Student: The target is small ribosomal subunit protein bS6 from Lactobacillus: MTTKYEVTYIIKPDIDDEAKKAVVDKYDKLIADNGATMVESKDWGKRRFAYEINKYREGTYHIMTFTAEDANAVDEFGRLSRIDNQVLRSMTVKLDK

The starting nanobody, numbered sequentially along its chain, is: QVQLQESGGGLVQAGGSLRLSCAASGTIIDILYAGWYRQAPGKERELVAGITLAGSTQYADSVKGRFTISRDNAKNTVYLQMNSLKPEDTAVYYCAVAGFDDPDPDGDLQYWGQGTQVTVSS

Here is the predicted structure of the unmutated complex.
Amino acid sequence: MTTKYEVTYIIKPDIDDEAKKAVVDKYDKLIADNGATMVESKDWGKRRFAYEINKYREGTYHIMTFTAEDANAVDEFGRLSRIDNQVLRSMTVKLDK
Amino acid sequence: QVQLQESGGGLVQAGGSLRLSCAASGTIIDILYAGWYRQAPGKERELVAGITLAGSTQYADSVKGRFTISRDNAKNTVYLQMNSLKPEDTAVYYCAVAGFDDPDPDGDLQYWGQGTQVTVSS
């Protein structure tokens, strides 16, 4: 059964473009390595928050949309992103197909 | 912290239309997912329609082609356009949203409206 997922994560605003690219490349590869098919991986740009997250008032949003036959990619992303000090927040939305 | 205010419910004849609105207020970074759910008397609450931050949508089979979910990010408002209503659509309709408030990977919806009654007469 193929399931569509949308993952949004927020990257710290105070890292340079090379470091940001490295974070995005890491998670794009992680999704693919864990059996998912990437549909879109998009930089949504820097956005200000309504309140502080870890002392930051803004961050760079990145959105990945992908399909998978199981939860392996989502679970591995959740595990790694939660301990990644470059990621302020992340959230996965599961869509039926 | 986040409050959801639903509107647009009411009584309508079969074949008619209604538009539900859900306005989110309070301290929320972004609505990453918004859904409309419904619960008829004696039945379990069920998902009707959902929409993500990027605009991907999902619908219950029973409403596909008749209902359309949409969102206005500038107003933090989510809409459900309900066309070709049937008596079977009679239920209390709830808006629910998820955001970045808690990094819980479960994706459980944290914020729910109080519900708006939709009654479709035959």

Where does it sit?

Tutor: On the target's strands, around E6, W44, Y61, M91 and L95, and on neighboring loops. The nanobody uses CDR1 (around position 30), CDR2 (the 50s) and CDR3 (around 100). All structures and binding outcomes here are computed predictions, not assay measurements.

Student: Is L32→M/Y33→L/F100→S likely to gain or lose affinity?

Tutor: Likely to lose a great deal, and no reliable pose emerges. Binder L32 and Y33 rest on target M91 and V93, while F100 nestles among target T8, I10, Y61 and R89 through M91. Serine probably cannot fill that space, though all three substitutions may contribute.

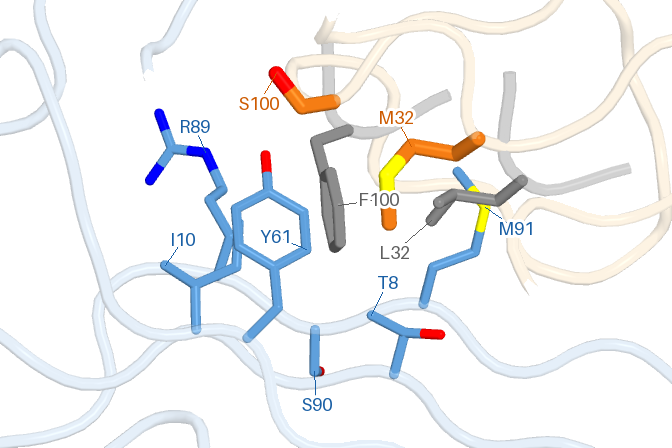
F100→S and L32→M near target I10, Y61 and M91, with old side chains gray, new ones orange and target residues blue. Dashes in these pictures mark polar contacts in a single prediction; some don't hold up in repeat predictions, and the text doesn't count them.

Student: I29→E/T52→I/S56→W/P105→E: good idea or bad?

Tutor: Bad; predicted binding drops sharply. Binder T52 and S56 hydrogen-bond to target E6 and K4. Their replacements keep contact but lack those hydroxyls. E29 gains a hydrogen bond to target A50's backbone, apparently too little compensation, and position 105 stays clear.

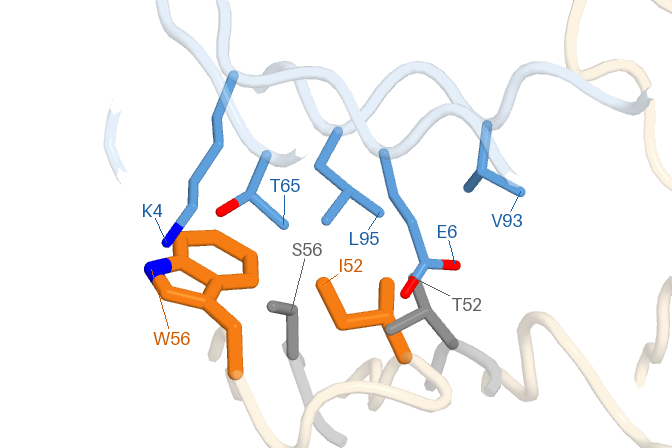
S56→W and T52→I beside target K4, E6 and L95.

Student: Does binding rise after I29→L/L53→R/S56→R?

Tutor: No, it is predicted to fall steeply. Binder L29 still meets target F49, but R53 gives up target I63 and approaches target R47, while R56 approaches target K4. Repulsion plausibly outweighs R56's new salt bridge to target E40. Binder D30 also loses its bridge to R47.

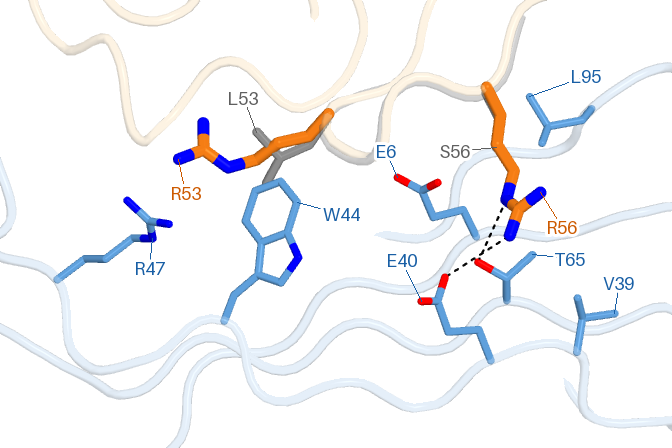
S56→R and L53→R among target E40, W44 and R47.

Student: With I28→Y/I29→L/F100→H, is binding increased, decreased or unchanged?

Tutor: Decreased, in the prediction. The binder shifts, its Y28 reaching target A50 and its L29 leaving target F49. The more polar H100 abandons phenylalanine's niche for target F49 and I53, and binder A54 loses its backbone bond to target E6.

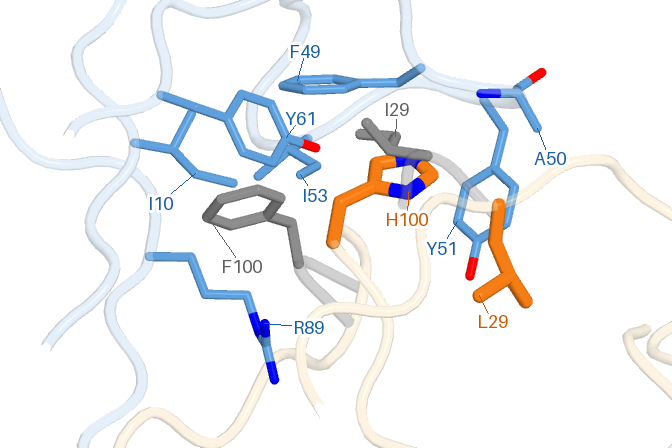
F100→H and I29→L, designs overlaid, near target I10, F49 and Y61.

Student: Would I28→S/D30→E/Y33→R/S56→L be an upgrade?

Tutor: No, a large predicted downgrade, without a dependable pose. Binder R33 would put a charge where tyrosine covers hydrophobic target V93, and L56 cannot hydrogen-bond to target K4 as serine does. Either might matter, but the cause is unresolved.

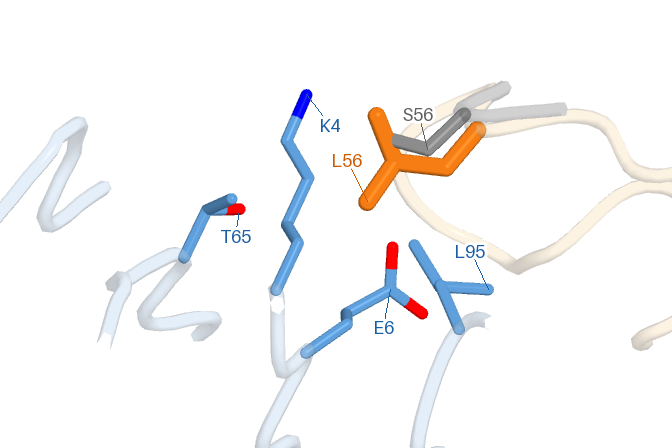
S56→L beside target K4, E6, T65 and L95.

Student: Would L53→I/P103→L/P105→V be preferred over the best design so far?

Tutor: No; they are predicted to bind about equally. Binder I53 keeps hydrophobic contact with target W44, though it loses target I63. Neither proline has a steady contact, which may explain why replacing them is tolerated.

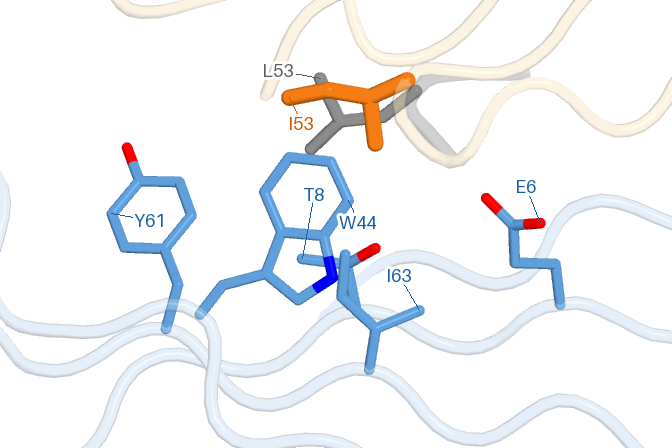
L53→I near target W44, Y61 and I63.

Student: Should D30→E/L53→I/S56→T gain or lose affinity?

Tutor: Likely neither, so the starting design stays. Binder E30 preserves the salt bridge to target R47 and hydrogen bond to target Y61. I53 makes only light contacts, and T56 trades target K4 for L95, so that K4 bond seems dispensable.

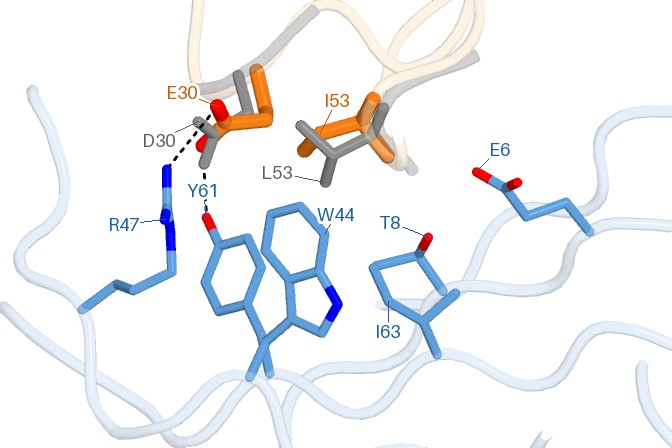
L53→I and D30→E near target W44, R47 and Y61.

Student: Is D30→K/L53→G/S56→H/F100→Y a good idea?

Tutor: No; predicted binding collapses, and the placement is uncertain. Binder K30 would face positive target R47, G53 removes the side chain touching target W44, and Y100 adds a hydroxyl to a largely hydrophobic niche. Each is a possible cause.

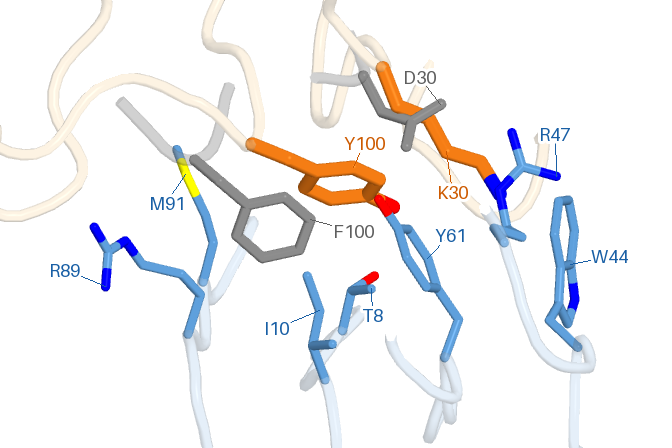
F100→Y and D30→K, laid onto the earlier pose, near target I10, R47 and Y61.

Student: Does I28→Y/T52→N/A98→Y/G99→S raise binding?

Tutor: No, it is expected to fall. Binder N52 still hydrogen-bonds to target E6 but loses threonine's contacts with target V93 and L95. The tyrosines reach target A50, M91 and V93, yet the pose moves and binder A54 loses its bond to E6. Added contacts may not repay that displacement.

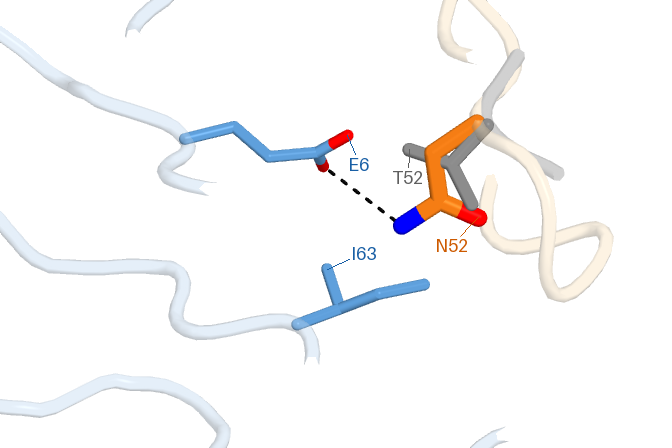
T52→N, designs overlaid, beside target E6 and I63.

Student: How would you classify binding after D30→P/Q58→E/D102→A/D106→S?

Tutor: Increased, by prediction, making this the best design so far. Binder P30 exchanges the bonds to target R47 and Y61 for packing against target W44 and Y61. E58 keeps target L95, adds K97, and hydrogen-bonds to the backbone of D96 and K97; its charge may suit that lysine. The two CDR3 aspartates had no steady contacts to lose. No substitution earns the credit alone.

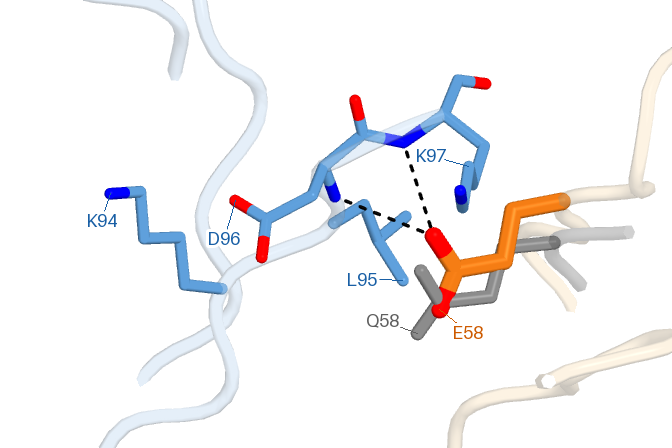
Q58→E beside target L95, D96 and K97.

Student: Starting from there, is P30→W/A54→K/D101→M/D108→V an upgrade?

Tutor: No, a severe predicted downgrade, with no trustworthy pose. Binder A54 lies close enough to bond to target E6 through its backbone, so lysine may crowd it. Tryptophan could likewise overfill proline's place against target W44 and Y61.

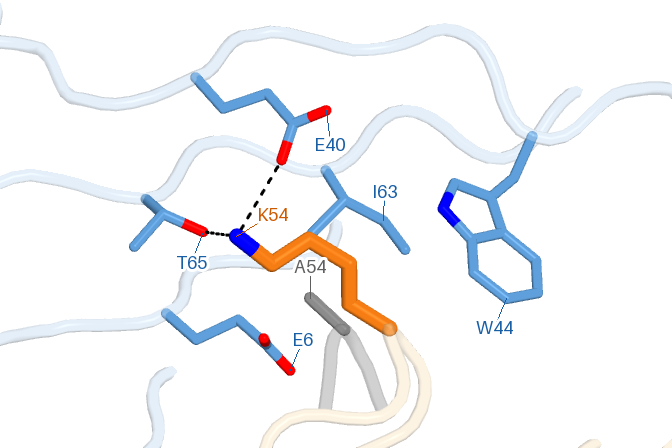
A54→K among target E6, E40, W44 and I63.

Student: Would Y33→F/F100→L/D101→T/P103→V be preferred?

Tutor: No, the best design so far is predicted to bind much better. Binder L100 stays in the niche but loses target T8, Y61 and a backbone bond to Y51, suggesting that hydrophobicity alone is insufficient. F33 loses target L95, and V103 drops a backbone bond to target R89.

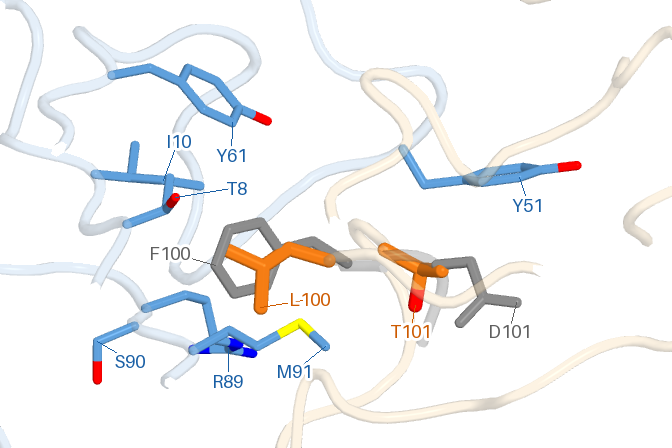
F100→L and D101→T near target T8, Y51 and Y61.

Student: Is T27→S/Y33→N/T52→Y/P103→D likely to gain or lose affinity?

Tutor: Likely to lose heavily, and the pose is unresolved. Binder N33 offers a small polar group where a ring covered target V93 and L95. Y52 may be too bulky for threonine's spot beside target E6.

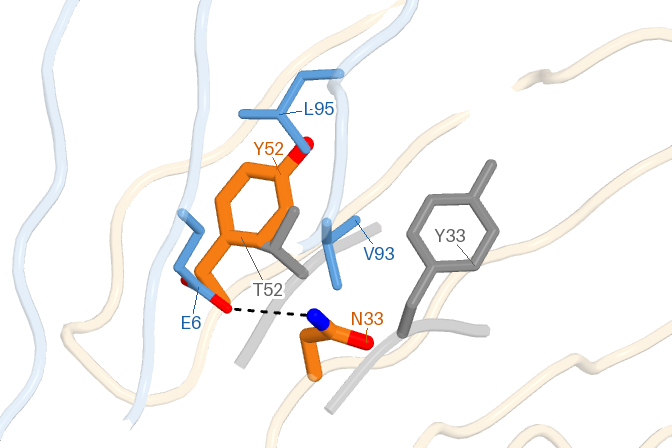
T52→Y and Y33→N near target E6, V93 and L95.

Student: Good idea or bad: P30→F/S56→E/G99→L/D104→N?

Tutor: Bad; modelled binding drops a long way. Binder E56 forms a salt bridge with target K4 but also approaches negative target E40, so the charges may offset. F30 trades target W44 for R47, and binder E58 loses target L95. Positions 99 and 104 make little contact before or after.

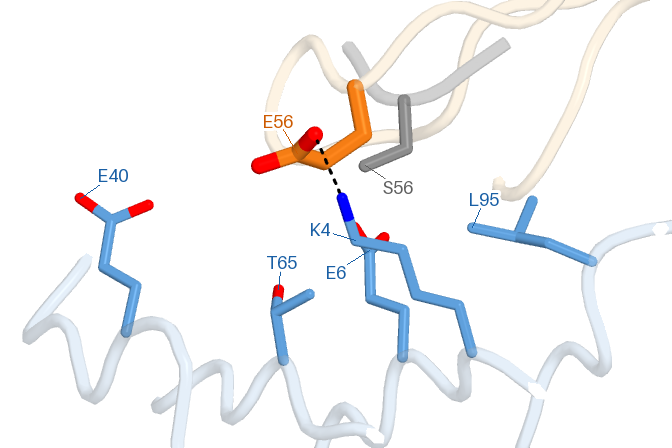
S56→E among target K4, E6 and E40.

Student: Does binding rise with T27→K/S56→T/D104→I?

Tutor: No, the prediction falls sharply. Binder K27 moves from target A50 to Y51, I104 meets target M91, and T56 touches target L95 while E58 loses it. T56 was tolerated in an earlier mutant, and these contacts do not clearly explain the drop.

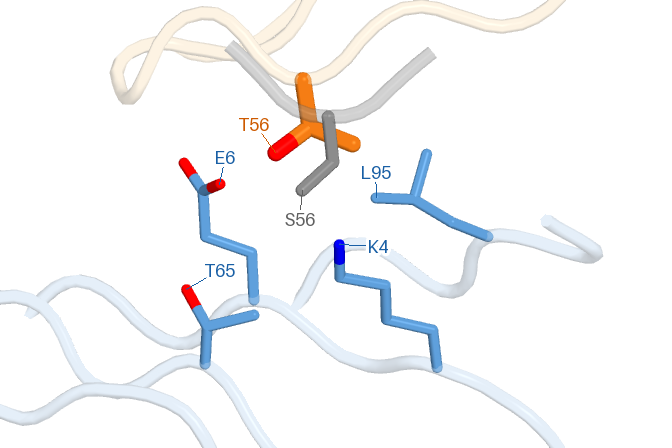
S56→T beside target K4, T65 and L95.

Student: Is binding increased, decreased or unchanged by Y33→F/E58→P/F100→L/P103→I?

Tutor: Greatly decreased, as computed. The pose shifts, with binder F33 on target M91 and V93, and L100 and I103 out of steady contact. P58 loses the bonds to target D96 and K97. Two anchors thus appear to give way together.

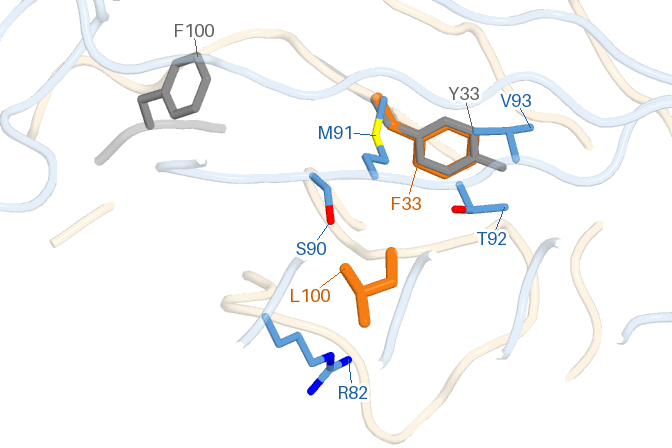
F100→L and Y33→F, designs overlaid, near target S90, M91 and V93.

Student: Would swapping in Y33→L/T52→R/Y59→Q/G99→L be an upgrade?

Tutor: No, a major predicted downgrade, lacking a credible pose. Binder R52 might seem to complement target E6, but it is probably too long for threonine's place between E6 and L95. L33 also removes the ring over target V93.

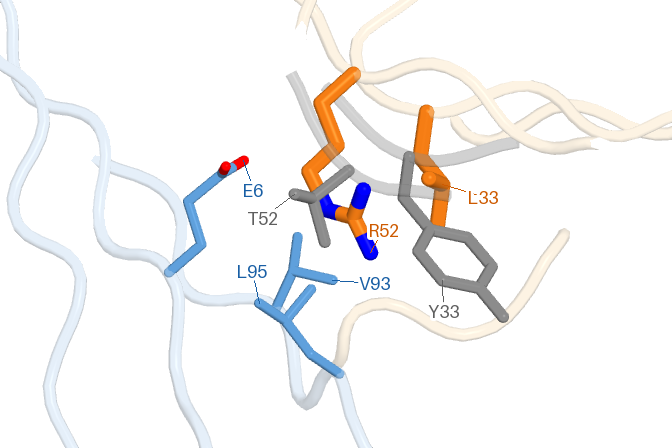
T52→R and Y33→L beside target E6, V93 and L95.

Student: Would A54→G/P103→T/L109→K be preferred over the best design so far?

Tutor: Yes, it is predicted to bind better and takes over. Binder G54 keeps the backbone bond to target E6, and losing the methyl may ease the fit. T103 gives up its bond to target R89, K109 makes no steady contact, and A102 settles against target Y51. The contacts leave the gain's source unclear.

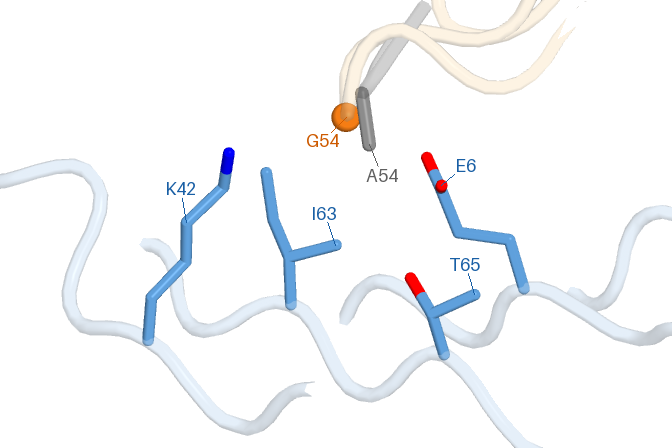
A54→G near target E6, K42 and I63.

Student: Should T27→I/G54→Y/A98→M/G107→Y gain or lose affinity?

Tutor: It is likely to lose a lot. Binder Y54 keeps the bond to target E6 and adds E40, K42, W44 and I63, while M98 meets target M91. However, binder E58 loses target K97 and F100 loses target Y61. The added bulk may disturb those established contacts.

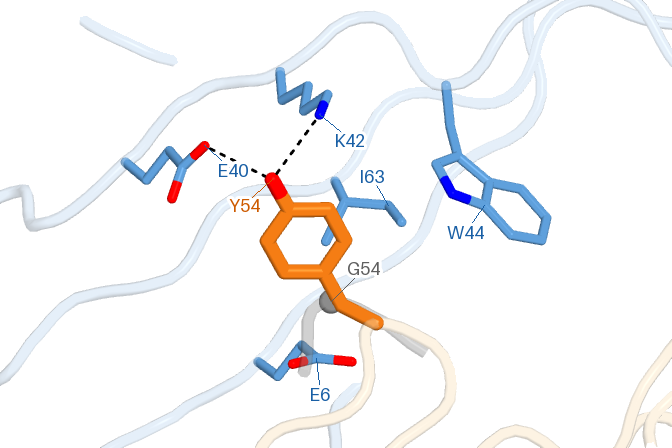
G54→Y among target E6, E40, K42 and W44.

Student: Which design is best overall?

Tutor: The one carrying D30→P/A54→G/Q58→E/D102→A/P103→T/D106→S/L109→K. It has a confidently modelled interface and is predicted to bind far better than the start: QVQLQESGGGLVQAGGSLRLSCAASGTIIPILYAGWYRQAPGKERELVAGITLGGSTEYADSVKGRFTISRDNAKNTVYLQMNSLKPEDTAVYYCAVAGFDATDPSGDKQYWGQGTQVTVSS

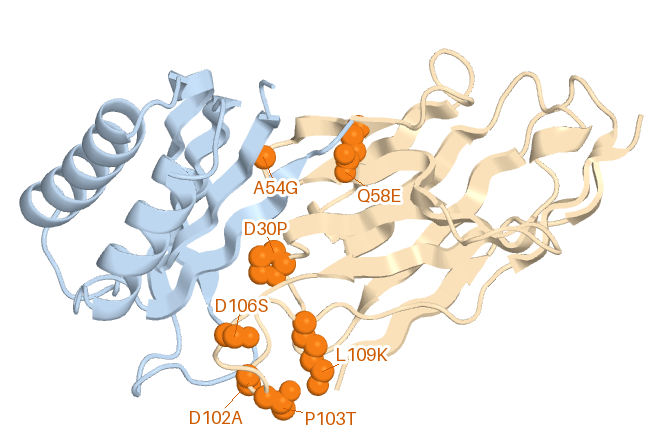
The whole final complex, target pale blue and binder pale orange, with side chains that differ from the start as orange spheres.

Student: So what does this target want from a binder?

Tutor: The predictions favor hydrophobic cover over its strands, with well-placed hydrogen bonds. Keep binder F100 among target I10, Y61 and M91, with L32 and Y33 over target M91 and V93. Target W44 suits proline at binder 30 and leucine or isoleucine at 53. Target E6 is best met by threonine's hydroxyl at binder 52 and the backbone of a small residue at 54, preferably glycine. Keep 56 small and uncharged, and use glutamate at 58 to reach target D96 and K97.

Avoid positive charges facing target R47 or K4, bulk at binder 52, 54 or 56, and replacing the rings at 33 and 100. Because substitutions came in groups, these preferences remain inferences.